# Reading the interface of a minibinder for a DUF3455 protein

Target, a DUF3455 domain-containing protein from Cyanophyceae: MRYTALFTTGLLAALGGSTLAQTDSLPSEIQAPADQQLLLTARAEGDQIYICQAKADAPNQFEWTLKAPEAVLYDERGQEIGHHYGGPSWELQDGSKIVGQLYSRVDAPQPDAIPWLLLQVKSHEGNGELNAINWIQRVNTVGGKAPVTGCDAANQNQEIRVGYSADYYFLGQE

Starting binder, a minibinder of 64 residues: SETEFLARIAREVNQVVEETKGLPALAQFQKAEQFLEDLRDAGKITQSQFDTLMEYVDGQFFNV

Co-folded model of the target and the binder:
């Protein structure tokens, strides 16, 4: 991390920060505030759901518009731990749920992958691991982009699913 | 038509978003929202039109 507010002093703090805070190697645009730590990770596997609609700013033209994600969340051992869906919402099997809002984004390294994101949590429901989460990073994205063609007046309101995967890092204060 | 009117307002929102390029996405969203709230409060758009345009603004900022 070339530019880390986690210039933690002390040998142990630096070593612990390096091994625990994998998010410090991320592009600066999507780094969370320095007082936030990685508390939970999940791998998402699923779809971006698009709907063919007239463009709001040019209604005689049509485009695929993101309607919602629909994905399963897995832990590091590949066990299902929850779901990701519209809101954007993350909900774990323990009953905790958070809703995020986009804070910043950066293009993924792979040109056909959806962007990497930083989201701020705007609401918490239930009780569980997500109650402590204040920030979410979407990284290591694969696929998920809308097609550049195939949406016109003849297929208005048609929905398509585009497969994607991503890592979600959930951050909070220790 | 109402469709063409809303498209014009959507293009004005796009201009607000472009003029705030360089702010974090949340700040750009808040500026776009304020622009539409000001239009509604001035009687230039109805609440129903505001809701429709806010769906467009939400889509621009909350793709995940």
């Amino acid at each position: 991390m070339r530019y880390t507010a986690l210039f933690t002093t002390g040998l142990l703090a630096a070593l612990g920060g390096s091994t625990l805070a994998q998010t410090d190697s991320l592009p600066s645009e999507i780094q969370a505030p320095a007082d936030q730590q990685l508390l939970l990770t999940a791998r998402a596997e699923g779809d971006q759901i698009y709907i063919c609609q007239a463009k709001a700013d040019a209604p005689n033209q049509f485009e695929w518009t993101l309607k919602a994600p629909e994905a399963v969340l897995y832990d590091e051992r590949g066990q299902e731990i929850g779901h990701h869906y519209g809101g954007p919402s993350w909900e774990l099997q323990d009953g905790s749920k958070i809703v995020g809002q986009l804070y910043s984004r950066v293009d993924a390294p792979q040109p056909d992958a959806i962007p990497w994101l930083l989201l701020q949590v705007k609401s918490h429901e239930g009780n569980g691991e997500l109650n402590a989460i204040n920030w979410i990073q979407r990284v290591n994205t694969v696929g998920g982009k809308a097609p550049v063609t195939g949406c016109d007046a003849a297929n208005q309101n048609q929905e398509i699913r585009v497969g994607y995967s991503a890592d979600y890092y959930f951050l909070g204060q220790e | 038509s109402e469709t063409e009117f809303l498209a014009r307002i959507a293009r004005e929102v796009n201009q607000v978003v472009e003029e705030t390029k360089g702010l974090p996405a949340l700040a750009q969203f808040q500026k776009a929202e304020q622009f539409l709230e000001d239009l509604r409060d001035a009687g230039k758009i109805t609440q129903s039109q505001f809701d429709t345009l806010m769906e467009y603004v939400d889509g621009q900022f909350f793709n995940v």

The site combines a target loop carrying Ala56, Asp57 and Pro59 with several strands, including one spanning Gln101 to Arg105. The binder's first helix lies against the loop, its second meets that strand, and its third reaches both. Its tail touches target Leu66, Pro88, Leu117 and Arg138.

All structures here are predictions, and each effect on binding is computed from the modelled interface rather than measured. Each design makes one mutation in the reference, the best binder so far.

## Where the helices meet the strand and loop

Problem: Binder Ala25, in helix 2, rests on target Leu102 and shares a backbone hydrogen bond with target Tyr103. What does glycine in its place do?

Solution: The mutation is predicted to be harmless, with no gain, so the reference stays. Gly25 only grazes target Tyr103; the contacts do not explain why this costs so little.

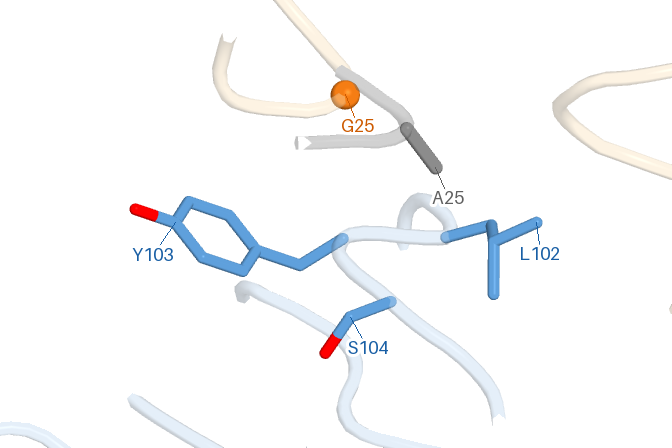
Glycine (orange) in place of Ala25 (gray), with target Leu102, Tyr103 and Ser104 (blue). Only one of the repeated predictions is pictured each time, with dashes for its possible hydrogen bonds; the discussion ignores those that don't recur across predictions.

Problem: Binder Tyr56, in helix 3, lies against target Ala56. How does tryptophan in place of Tyr56 fare?

Solution: It is predicted to stabilize the complex, and this design becomes the reference. Trp56 meets the same alanine, perhaps covering its methyl group more fully with a larger ring.

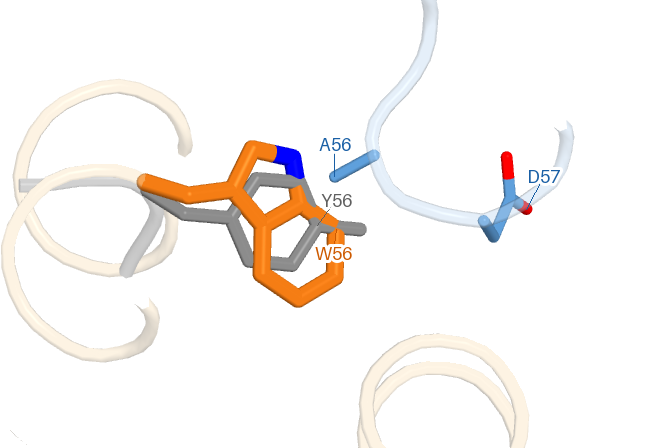
Tryptophan in place of Tyr56, with target Ala56 and Asp57.

Problem: In helix 1, binder Ala10 now touches target Ala56 and Asp57. What about threonine in place of Ala10?

Solution: This is predicted to be very harmful. Both contacts remain, but a branched side chain may crowd the loop, and threonine suits a helix less well than alanine.

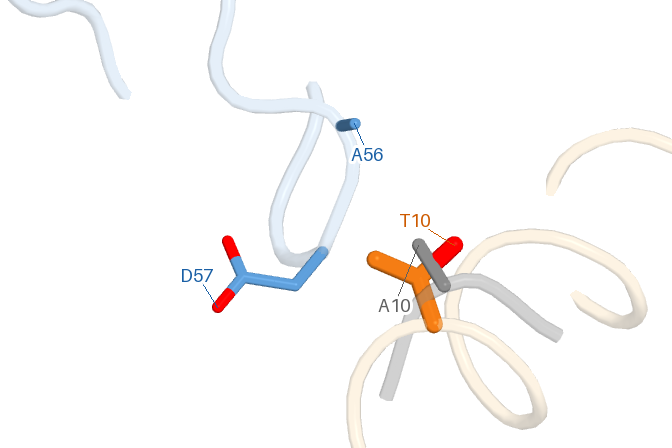
Threonine in place of Ala10, with target Ala56 and Asp57.

Problem: What follows from arginine in place of Ala25, beside target Leu102 and Tyr103?

Solution: Arginine is predicted to destabilize the complex greatly. It keeps the backbone bond and adds packing against target Tyr103, but approaches target Arg105, where the positive charges probably repel.

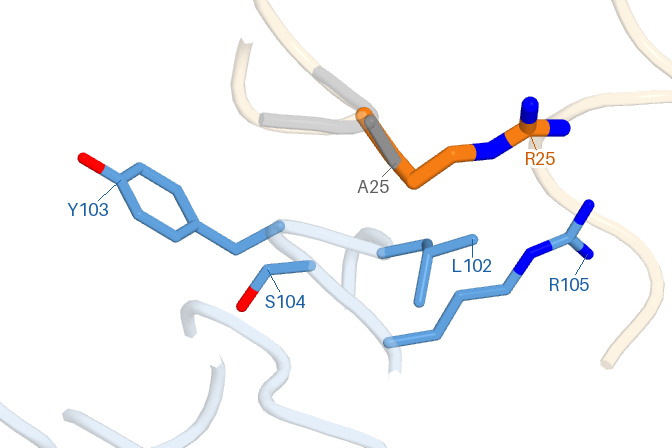
Arginine in place of Ala25, with target Leu102, Tyr103, Ser104 and Arg105.

Problem: With Trp56 now in the binder, what does glycine in place of Ala25 do at target Leu102 and Tyr103?

Solution: Here it is predicted to be harmful. The backbone bond survives, but the packing on target Leu102 goes. Losing the methyl group and loosening the helix may matter, though the earlier neutral result suggests the cost depends on context.

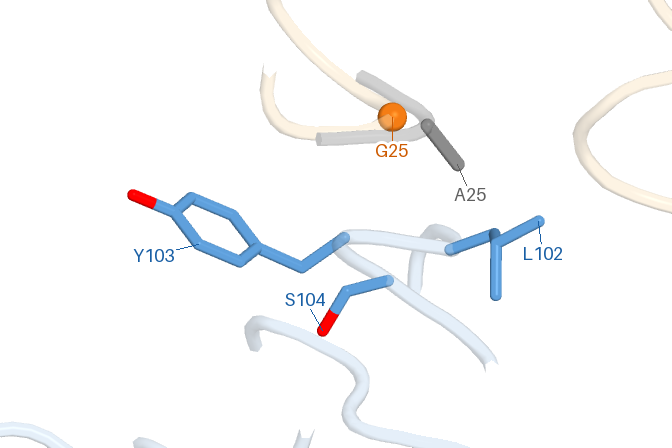
Glycine in place of Ala25, with target Leu102, Tyr103 and Ser104.

Problem: Binder Trp56 sits against target Ala56. What happens with valine in its place?

Solution: Valine is predicted to destabilize the complex, so Trp56 stays. It still reaches the alanine but probably covers less of it. Elsewhere, binder Pro24 loses contact with target Tyr103.

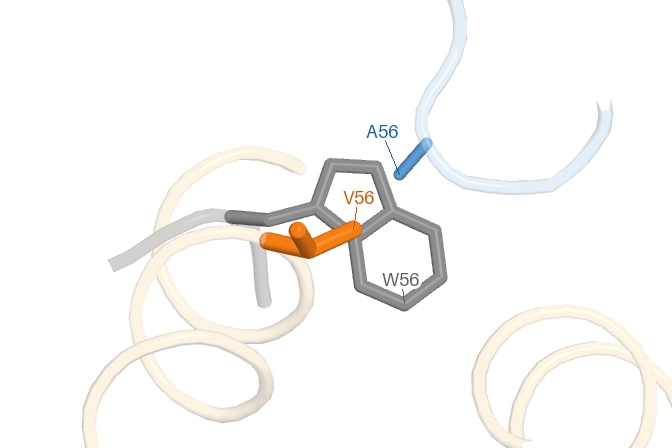
Valine in place of Trp56, with target Ala56.

Problem: Binder Leu26, in helix 2, touches target Gln101 and Tyr103 and shares a backbone hydrogen bond with the latter. Does tyrosine in place of Leu26 matter?

Solution: The exchange is predicted to be harmless, and the reference is unchanged. Tyr26 makes the same contacts, suggesting that either large side chain can cover this surface.

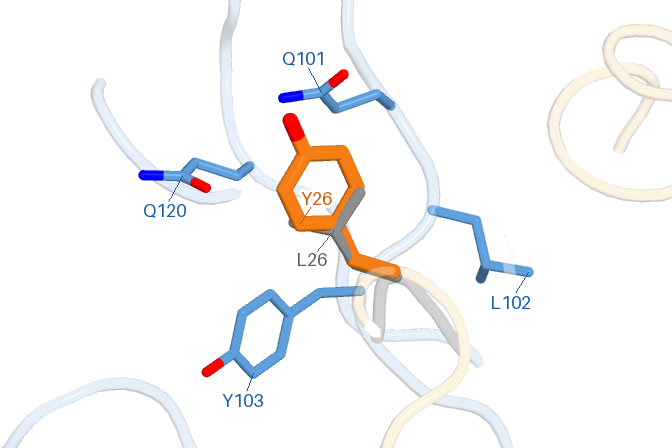
Tyrosine in place of Leu26, with target Gln101, Leu102, Tyr103 and Gln120.

Problem: How does methionine in place of Ala10 fare against target Ala56 and Asp57?

Solution: It is predicted to be severely harmful. The binder cannot be placed with confidence, so no new contacts can be read. Lack of room for a long side chain is a plausible cause.

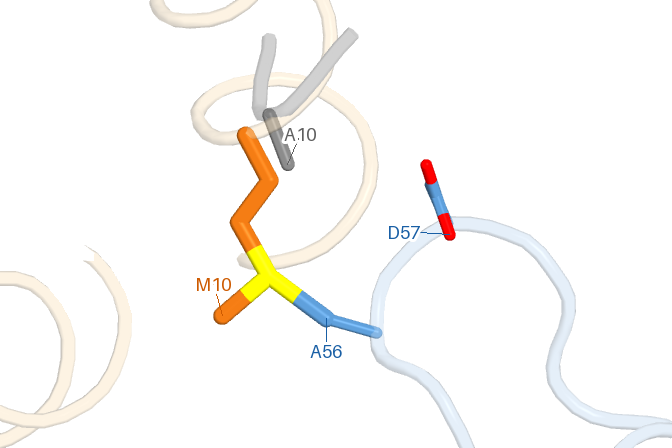
Methionine in place of Ala10, with target Ala56 and Asp57.

Problem: What does lysine in place of Ala25 do next to target Leu102 and Tyr103?

Solution: The prediction is a less stable complex. Lys25 keeps its backbone bond and touches target Leu102, Tyr103 and Ser104, but binder Leu26 loses its own backbone bond to target Tyr103. The longer side chain may nudge the backbones out of alignment.

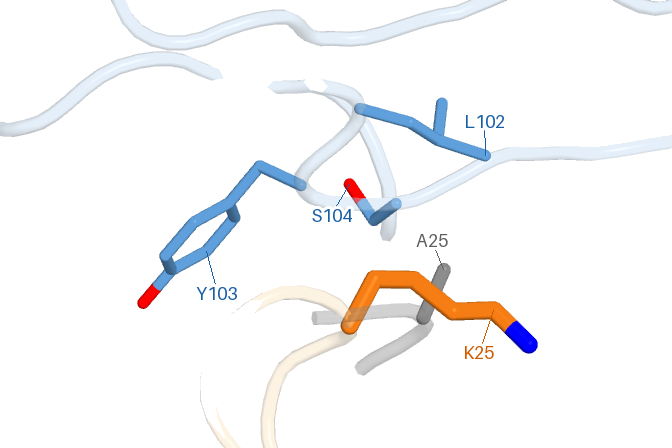
Lysine in place of Ala25, with target Leu102, Tyr103 and Ser104.

Problem: Binder Ala10 faces target Ala56 and Asp57. What about leucine in its place?

Solution: Leucine is predicted to destabilize the complex sharply, although both contacts persist. Since leucine sits well in helices, bulk is the likelier difficulty.

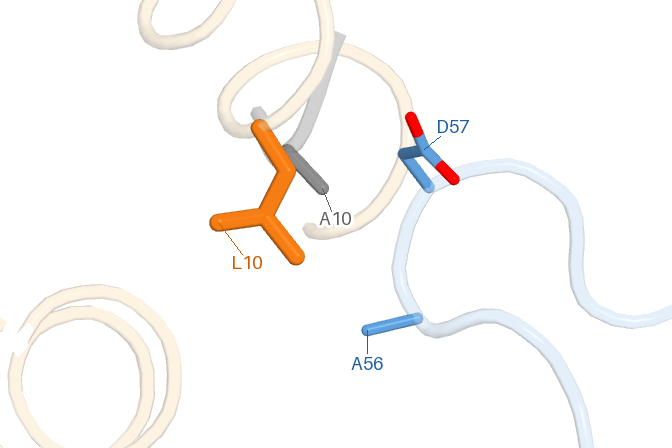
Leucine in place of Ala10, with target Ala56 and Asp57.

Problem: One helical turn earlier, binder Ala7 meets target Asp57 and Pro59. What comes of tyrosine in place of Ala7?

Solution: This mutation is predicted to be very harmful. Tyr7 retains only the proline contact, while binder Pro24 parts from target Tyr103 and binder Asn63 loses its packing and hydrogen bond with target Leu66. Such distant losses suggest that the ring shifts the whole binder.

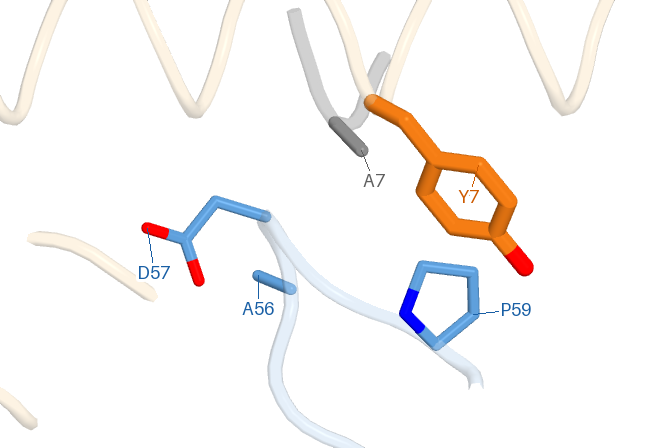
Tyrosine in place of Ala7, with target Ala56, Asp57 and Pro59.

## Around target Tyr103 and Asp57

Problem: Binder Leu26 covers target Gln101 and Tyr103, with a backbone bond to the tyrosine. How does glutamate in its place behave?

Solution: It is predicted to destabilize the complex. Glu26 gives up those contacts and merely brushes target Leu102 and Gln120. A charged group probably suits this patch less well than the nonpolar surface of leucine or tyrosine.

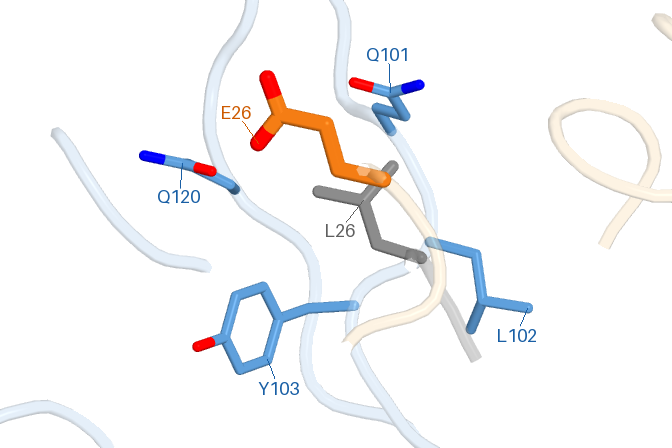
Glutamate in place of Leu26, with target Gln101, Leu102, Tyr103 and Gln120.

Problem: Binder Pro24, in the loop before helix 2, leans on target Tyr103. What does asparagine in place of Pro24 do?

Solution: Asparagine is predicted to be helpful and joins Trp56 in the new reference. It touches target Ser104 as well as Tyr103. A freer backbone may let the loop settle against the strand.

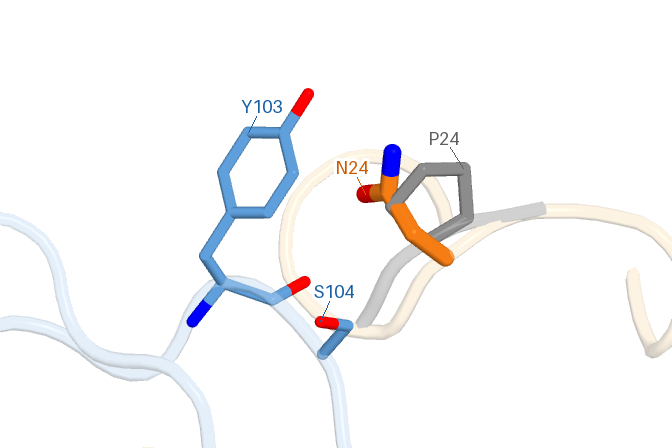
Asparagine in place of Pro24, with target Tyr103 and Ser104.

Problem: In helix 1, binder Arg11 lies along target Asp57 and hydrogen-bonds to its backbone. What follows from asparagine in place of Arg11?

Solution: The change is predicted to be harmful. Asn11 scarcely reaches the aspartate, and is probably too short to make the bond.

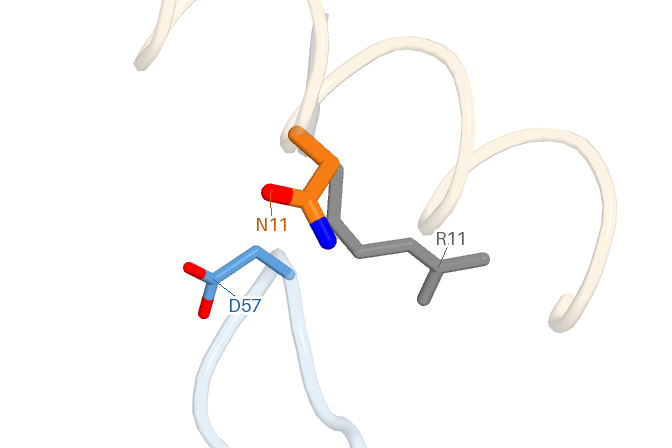
Asparagine in place of Arg11, with target Asp57.

## The binder's tail and helices 1 and 3

Problem: In the tail, binder Asn63 touches target Leu66 and hydrogen-bonds to its backbone. How does isoleucine in its place fare?

Solution: It is predicted to be harmless but no better, so Asn63 stays. Ile63 packs against target Leu66 and Lys67 without the bond, and binder Leu26 leaves target Gln101. The added packing may offset these losses.

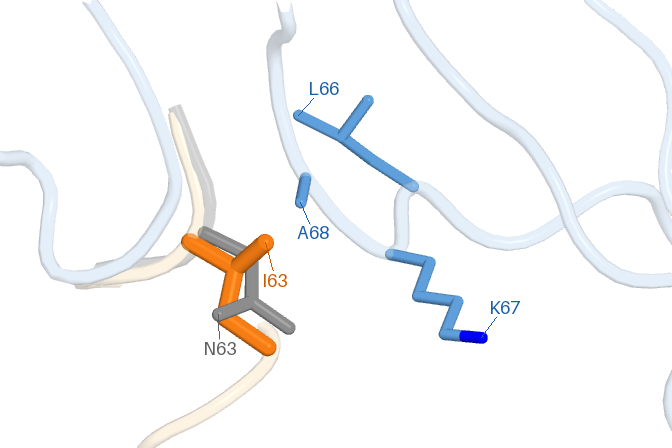
Isoleucine in place of Asn63, with target Leu66, Lys67 and Ala68.

Problem: What happens at target Ala56 and Asp57 with histidine in place of Ala10?

Solution: Strong destabilization is predicted. His10 touches both residues, but binder Leu26 loses target Gln101. Like the other replacements here, histidine is larger than alanine, which points to a tight space.

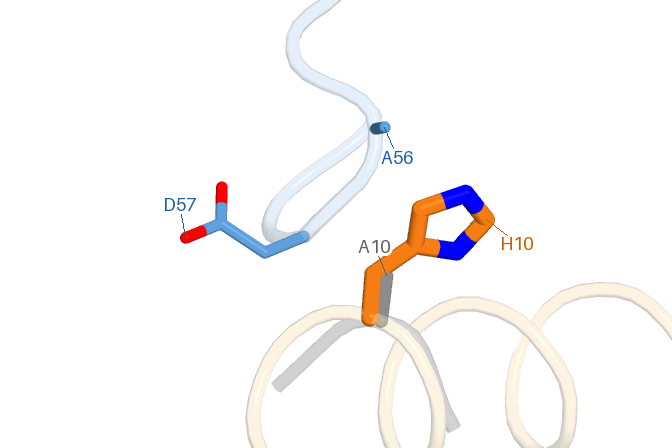
Histidine in place of Ala10, with target Ala56 and Asp57.

Problem: Binder Phe62, ending helix 3, rests against target Gln101 and Leu102. What about asparagine in place of Phe62?

Solution: This design is predicted to stabilize the complex and becomes the reference. Asn62 still touches target Gln101 and now hydrogen-bonds to the backbone of target Leu102. Its amide likely satisfies a polar group that the phenyl ring cannot.

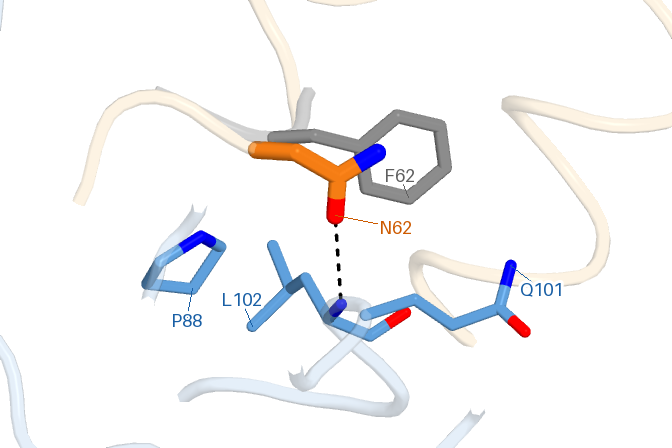
Asparagine in place of Phe62, with target Pro88, Gln101 and Leu102.

Problem: Next door, binder Phe61 lightly brushes target Leu102 and Arg105. What does arginine in its place do?

Solution: It is predicted to be harmful. Arg61 comes near target Lys122, and binder Asn62 loses both its packing and its hydrogen bond. Repulsion between the positive charges may displace the helix end.

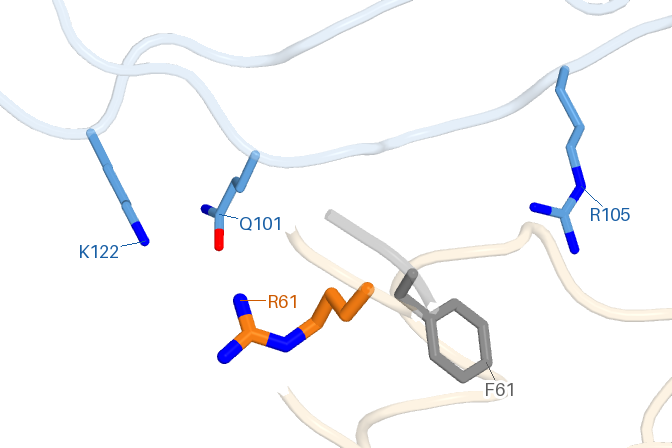
Arginine in place of Phe61, with target Gln101, Arg105 and Lys122.

## The whole interface

The best design has asparagine in place of Pro24, tryptophan in place of Tyr56 and asparagine in place of Phe62. Together they are predicted to stabilize the complex greatly relative to the start, and the interface is modelled with confidence.

Final binder: SETEFLARIAREVNQVVEETKGLNALAQFQKAEQFLEDLRDAGKITQSQFDTLMEWVDGQFNNV

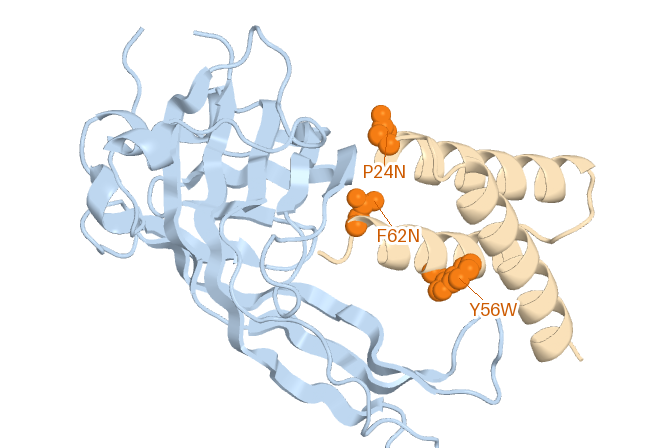
The final complex, with the target pale blue, the binder pale orange and the mutated side chains as orange spheres.

At the target loop, the predictions favor small alanines at binder positions 7 and 10, a long arginine at 11 to reach the backbone of target Asp57, and a broad tryptophan ring at 56.

Along the strand, they favor preserving the backbone bonds from binder positions 25 and 26 to target Tyr103, with alanine at 25 and leucine or tyrosine at 26. Asparagine is preferred at binder position 24, and at 62, where it bonds to the backbone of target Leu102. Binder position 63 accepts asparagine or isoleucine.

The predictions disfavor extra bulk at binder positions 7 and 10 most consistently. They also argue against shorter side chains at 11 and 56, glutamate at 26, and positive charges at 25 and 61, near target Arg105 and Lys122.